User: The target is Sel1-like repeat-containing protein L18 from Peronosporaceae: MYNEERGVSEDVDRAVELLVDAASSGSGYATFHLGVMYEYGRGVKQDFERAAELYQQASEQQVAEAFYYLGLLYLQGRGVEQSFEHAREKFQEAVNLGSAQAMYALGQLCVHGQGTAVDYSQALYWLKRAAQQGDYRISATAQTVVDEIELVLSQAELHVQESELLLGVPIRVHIGSIDNQ

The starting design is a 69-residue minibinder: MKRKFSEEEIKEIEKKLDEYLKKNGVDSFDEFLEIIMKVLDFSAEDAAALLASKNGPAIFNLFVFYRKQ

Predicted starting complex, target first:
Amino acid sequence: MYNEERGVSEDVDRAVELLVDAASSGSGYATFHLGVMYEYGRGVKQDFERAAELYQQASEQQVAEAFYYLGLLYLQGRGVEQSFEHAREKFQEAVNLGSAQAMYALGQLCVHGQGTAVDYSQALYWLKRAAQQGDYRISATAQTVVDEIELVLSQAELHVQESELLLGVPIRVHIGSIDNQ
Amino acid sequence: MKRKFSEEEIKEIEKKLDEYLKKNGVDSFDEFLEIIMKVLDFSAEDAAALLASKNGPAIFNLFVFYRKQ
Repeated sequence: MYNEERGVSEDVDRAVELLVDAASSGSGYATFHLGVMYEYGRGVKQDFERAAELYQQASEQQVAEAFYYLGLLYLQGRGVEQSFEHAREKFQEAVNLGSAQAMYALGQLCVHGQGTAVDYSQALYWLKRAAQQGDYRISATAQTVVDEIELVLSQAELHVQESELLLGVPIRVHIGSIDNQ
Repeated sequence: MKRKFSEEEIKEIEKKLDEYLKKNGVDSFDEFLEIIMKVLDFSAEDAAALLASKNGPAIFNLFVFYRKQ
């Protein structure tokens, strides 16, 4: 019996072992990766509650992505009780650390009125910042949503009713925000 | 040999991984590790060092973005 197949599998297992070892160091980045291991069940049994705790610990060490991924857990109700308000709070903290992904997420919450009232002005504020500060993937995604919002607002000047929204959010024809500078 | 990654190296790493993942996607975290090692010609030590570095969370974002449903 020969062991050629184990060479590739052993390399992956070794990389995981090294990541788990690094996570035991107690640094914010290492603590973040331990959270990732629990979220995806690699090296440990999957446990979203434990992942949320570790993301919280890493966020206390200023790891912006830890706030962002904790926010996603709240948005999805994984390991924590689902809550748009808690998700928004975590995304805001990630934004305070420069996270373009979190800017995109806050913009999306504003578009859909999740944990806040629908607010296209605030959505455009966040989404344009995400488009300016994100990598190519975030910038392209954020700009697409900006274009959709601006299309909806353009159609609101023609008194288009909410049932015709591409984004599924109400159009408020009487609101003067459309003519803002 | 394990080492730190310059900003220029990180940009190239992200670009290579993004191009591959955009085309092929990724099913699992284990596959993501395989992709890092294959695409970048990284050892297990280099892949772990990348992910454990300050750039690790940003690299991890690629896995989440391109993960197959």

How does it sit?

Reply: Every structure and binding effect here is computed, and none is measured. Binder helices 2 and 3 lie against the target's V12, A15, L18 and L19, while helix 4 sets P57 and F60 into an aromatic patch formed by target Y29, F32, Y40 and Y69. Binder D18, D30 and E45 form salt bridges with target R137, R42 and R14, respectively. Each trial is compared with the parent, the best design so far.

User: Does D18N+M37Y+P57L+F63N bind better or worse than the parent?

Reply: Far worse, by prediction. The variant has no reliable pose. D18N removes the charge paired with target R137, and the other substitutions alter side chains resting on target V12, Y29 and Y40, so no single cause stands out.

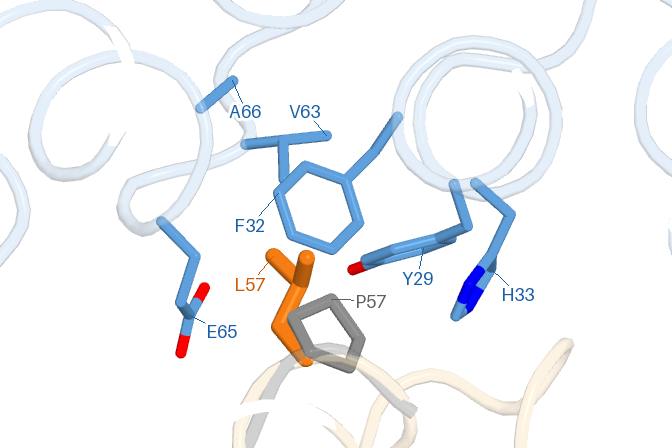
P57L overlaid on the parent's pose near target Y29, F32 and E65, with the old side chain gray, the new orange and target residues blue. The close-ups each come from a single predicted structure, whose polar contacts are dashed; a bond that most other predictions lack is treated as absent in the text.

User: Does N61D gain or lose affinity?

Reply: Neither; predicted affinity is about the same, and the parent stays. Aspartate keeps asparagine's hydrogen bonds to target Y69 and Q101, which may explain why its charge is tolerated near the similarly charged target E65.

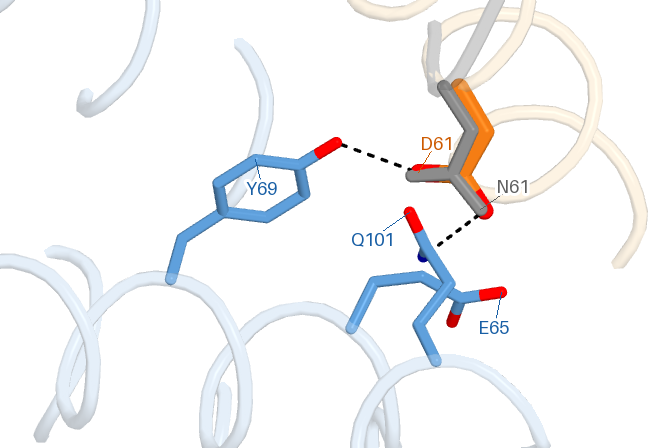
N61D with target E65, Y69 and Q101.

User: With K22Y+L33K+K54R+F60L, does the binder hold on differently?

Reply: Yes, its modelled hold is far weaker. No dependable placement emerges. L33K puts a charge where leucine meets target V12, and F60L removes a ring lying against target F32, V36, Y40 and Y69. Either could spoil hydrophobic packing.

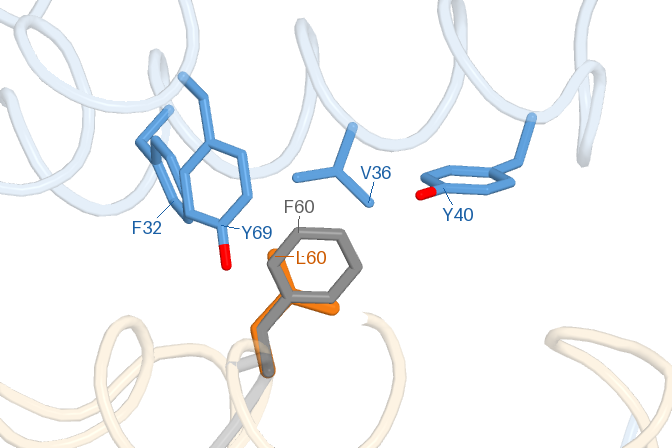
F60L overlaid on the parent's pose, with target F32, V36, Y40 and Y69.

User: Consider G56R. Does it raise, lower or preserve binding?

Reply: It lowers predicted binding sharply. The parent's glycine only grazes target H33, yet arginine here leaves the pose uncertain. There is probably too little room for a long, charged side chain.

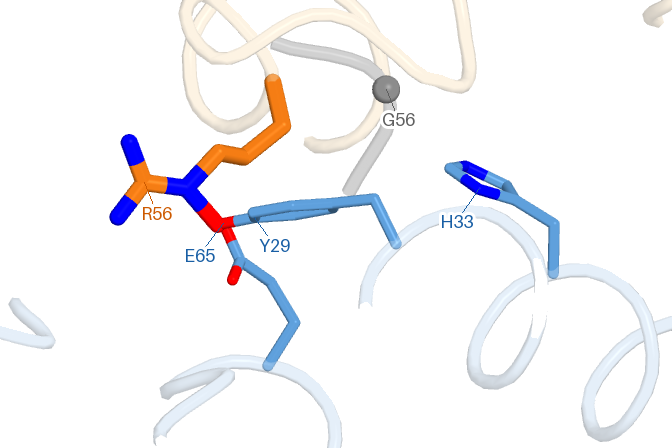
G56R with target Y29, H33 and E65.

User: I'm deciding whether to order A48Q. Is it better or worse?

Reply: Much worse; computed binding drops. The parent's alanine nestles against target L18 and L19, whereas the variant cannot be placed with confidence. Glutamine is likely too large or too polar for that spot.

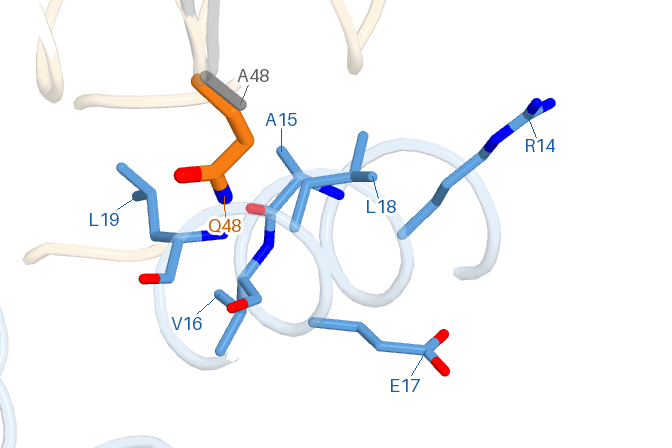
A48Q overlaid on the parent's pose, with target A15, L18 and L19.

User: Is affinity gained or lost with E45K+P57Y+F63W+F65I?

Reply: A large loss is predicted. The pose is unresolved, but E45K reverses the charge facing target R14, and P57Y may crowd target Y29 and F32. The other substitutions change the rings touching target Y40 and R137, so the cause remains open.

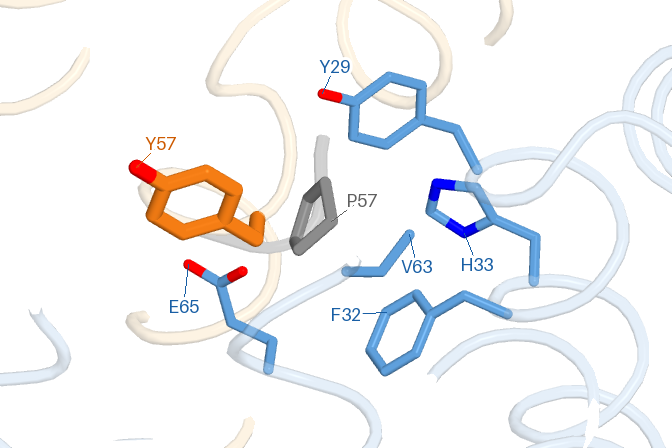
P57Y overlaid on the parent's pose, with target Y29, F32 and E65.

User: If we swap in E14F, does the hold change?

Reply: Yes, it is expected to hold better, and E14F joins the parent. Neither side chain at this helix 1 position touches the target steadily. Nearby, binder D18 gains a hydrogen bond to target Y136, while binder F60 loses contact with target Y40. The contacts don't clearly explain the gain.

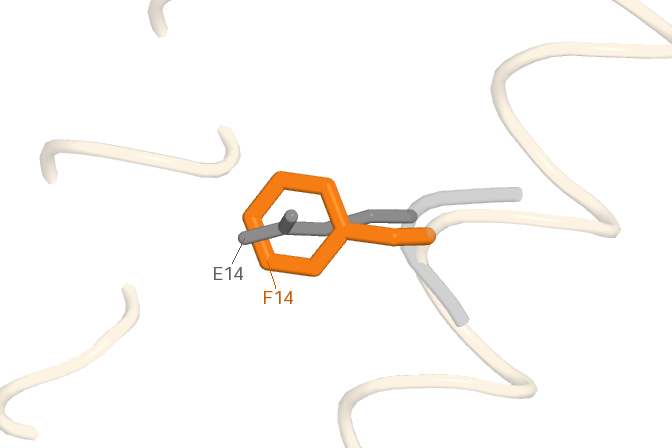
E14F, with no target residue close enough to draw.

User: What does E34L+K38Y+E45D+F63L do to binding?

Reply: It greatly lowers modelled binding. Without a trustworthy pose, the clues come from the parent, where E34 rests on target V12 and F63 on target Y40. Both contacts may suffer, and the shorter D45 may reach target R14 poorly.

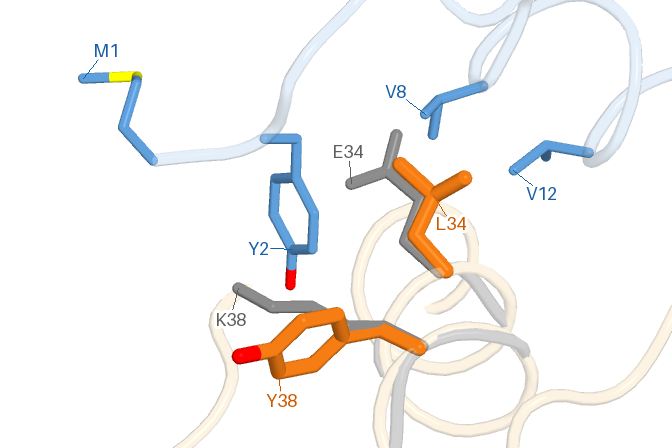
E34L+K38Y overlaid on the parent's pose, with target Y2, V8 and V12.

User: Would L33Y+A48I+A58P+F63W bind better or worse?

Reply: Far worse, as predicted binding drops steeply. Binder Y33 leaves target V12 for H33 and M37, and binder I48 trades target L18 for A15 and L19. The pose shifts, and binder D30 and E34 also lose target V12. Added bulk may displace the binder, and proline may strain helix 4.

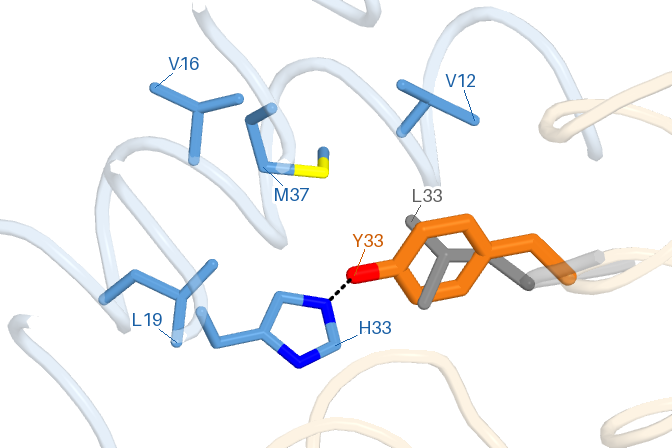
L33Y with target V12, H33 and M37.

User: Does L33T+K38R+F60L+V64A lose or gain affinity?

Reply: It loses a great deal of predicted affinity. No convincing pose appears. Three substitutions shrink side chains that cover target V12 or the aromatic patch around Y69, so thinner hydrophobic packing is a plausible cause.

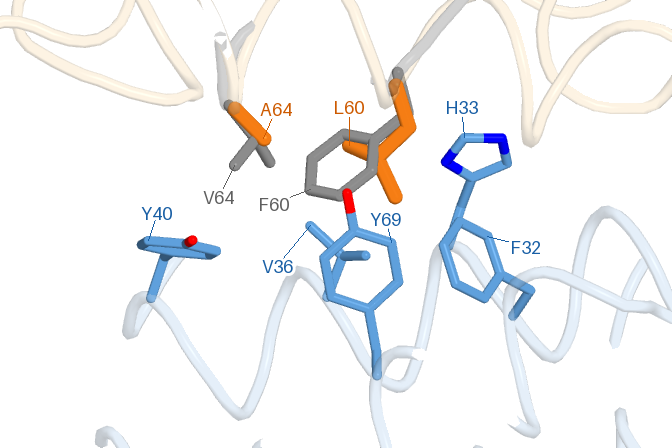
F60L+V64A overlaid on the parent's pose, with target F32, V36 and Y69.

User: Does E7D+D18E+F32Y+V64E hold on any differently?

Reply: Yes, its computed hold is far better, and it becomes the parent. Binder position 32, previously without a steady contact, now hydrogen-bonds to target H33 and lies against target H33 and M37. Binder E64 still touches target Y69 and adds a hydrogen bond to Y40, which valine's side chain cannot make. Binder E18 keeps the links to target Y136 and R137, and D7 stays off the interface. Binder E34 also gains a salt bridge to target R42. The new polar bonds probably help, though no substitution is isolated.

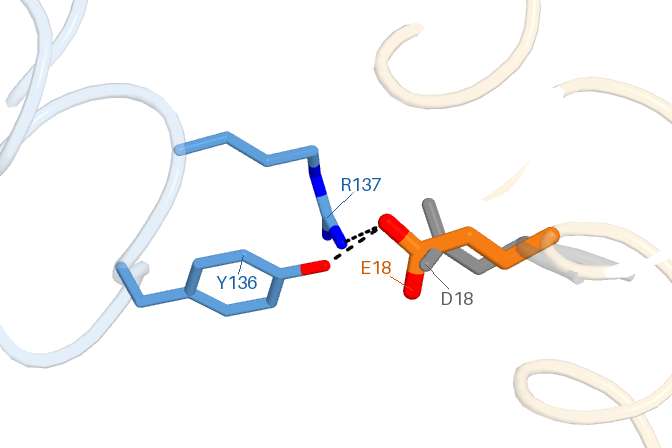
D18E with target Y136 and R137.

User: Does K54E raise, lower or preserve binding?

Reply: It lowers predicted binding. This loop residue leans on target Y29 either way, so the contacts offer little explanation. The reversed charge may be responsible.

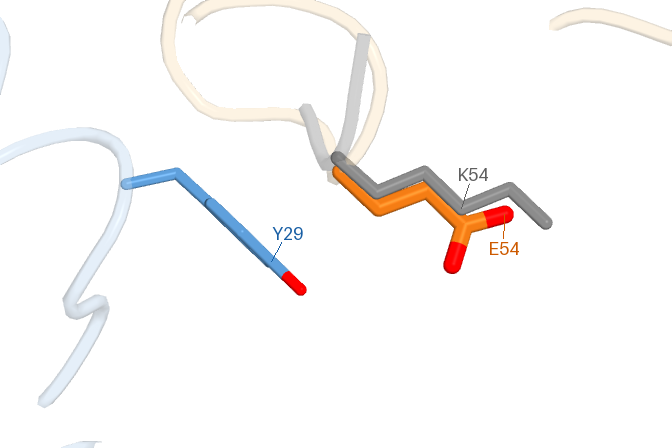
K54E with target Y29.

User: Is A52I better or worse than the parent?

Reply: Worse; binding is expected to drop. Alanine in helix 3 touches target A30 and makes a backbone hydrogen bond with S27. Isoleucine instead meets target L19 and A22, and binder Y32 loses its packing against target H33. The branched side chain seems to prevent alanine's close fit.

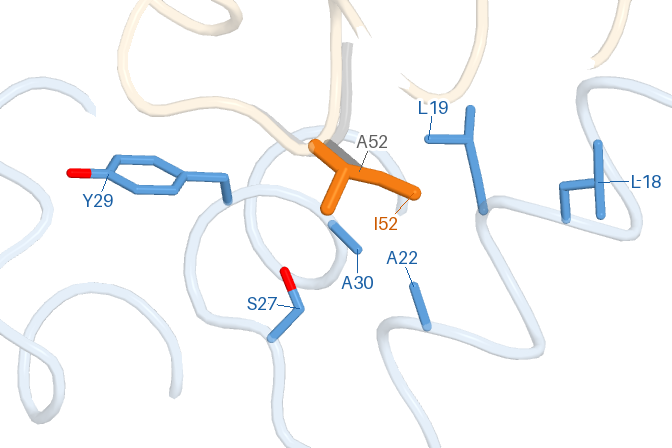
A52I with target L19, A22, S27 and A30.

User: Does E34R+E45K+L51I+N61S gain or lose affinity?

Reply: It loses heavily in the prediction. The charge reversals break salt bridges to target R42 and R14, and S61 lacks asparagine's hydrogen bonds to target Y69 and Q101. Binder I51 keeps leucine's contacts, so the polar losses are the likelier cause.

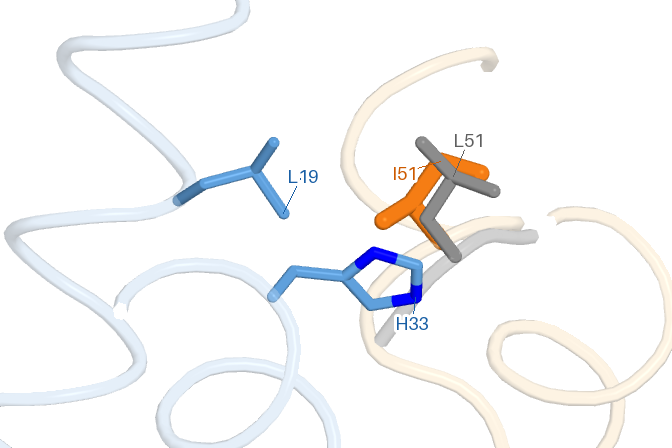
L51I with target L19 and H33.

User: Would K22I+L33F+L51A+Y66K change the hold?

Reply: Yes, the modelled hold is much weaker. Binder F33 spreads onto target A15, V16 and L19, but its neighbor Y32 loses the hydrogen bond to target H33. Binder A51 gives up target L19 and its backbone bond with H33, while positions 22 and 66 lose only glancing contacts. Disruption around target H33 may outweigh the new packing.

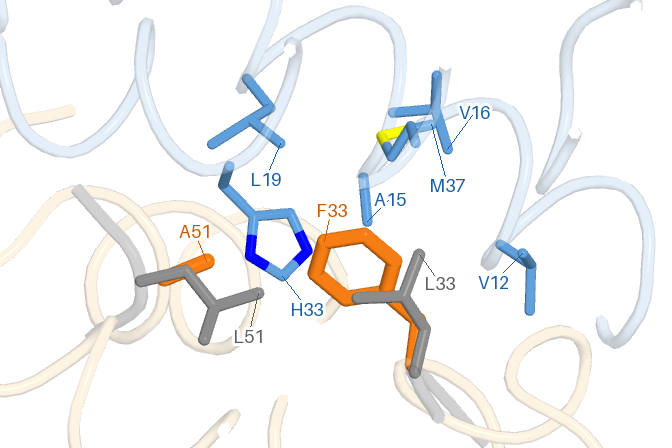
L33F+L51A with target V12, L19 and H33.

User: Consider E18D+F29L+E34D+L51Q. Is binding raised, lowered or preserved?

Reply: Lowered, according to the prediction. Positions 18, 29 and 51 keep their contacts. The shorter D34 still pairs with target R42 but leaves V8 and V12, and hydrogen bonds from binder D30 to target R42 and binder E64 to target Y40 disappear. These losses may add up.

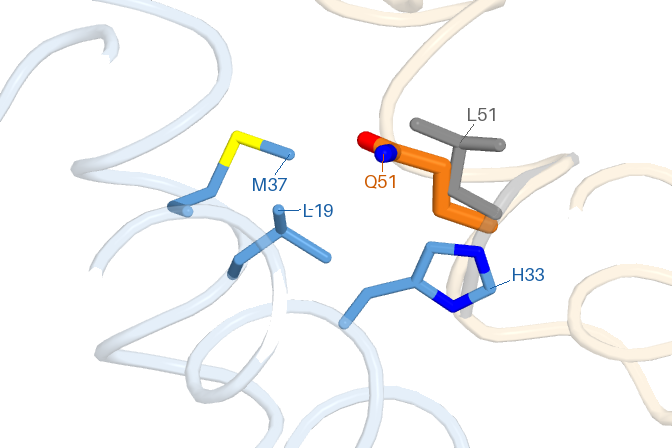
L51Q with target L19, H33 and M37.

User: Which design is best overall?

Reply: The one carrying E7D+E14F+D18E+F32Y+V64E, with a confidently modelled interface and far better predicted binding than the start: MKRKFSDEEIKEIFKKLEEYLKKNGVDSFDEYLEIIMKVLDFSAEDAAALLASKNGPAIFNLFEFYRKQ

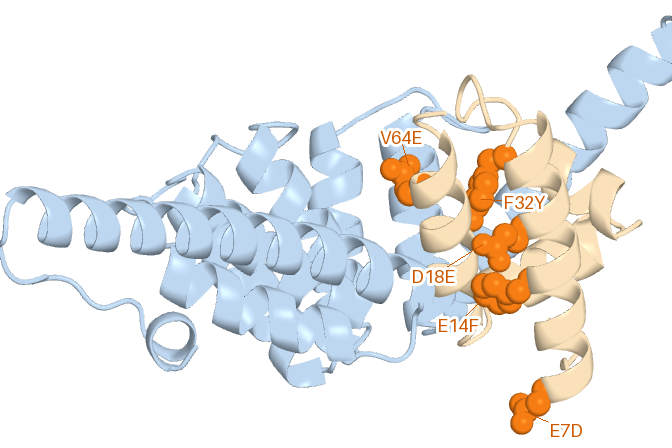
The final complex, with the target pale blue, the binder pale orange and side chains that differ from the start as orange spheres.

User: What does this target want from a binder?

Reply: The predictions favor a close hydrophobic fit bordered by acidic side chains. Binder L33 and M37 cover target V12, binder L51 meets target L19, and binder P57 and F60 occupy the aromatic patch. Glutamates at binder positions 18, 34 and 45 pair with target R137, R42 and R14. Binder Y32, N61 and E64 supply hydrogen bonds to target H33, Y69, Q101 and Y40, with aspartate tolerated at 61. Phenylalanine at binder position 14 helps, apparently indirectly.

Single substitutions argue for keeping binder A48, A52 and G56 small and avoiding glutamate at 54. Less certainly, because they appear only in combinations, the predictions also disfavor positive charges at 34 and 45, replacing L33, and shrinking F60.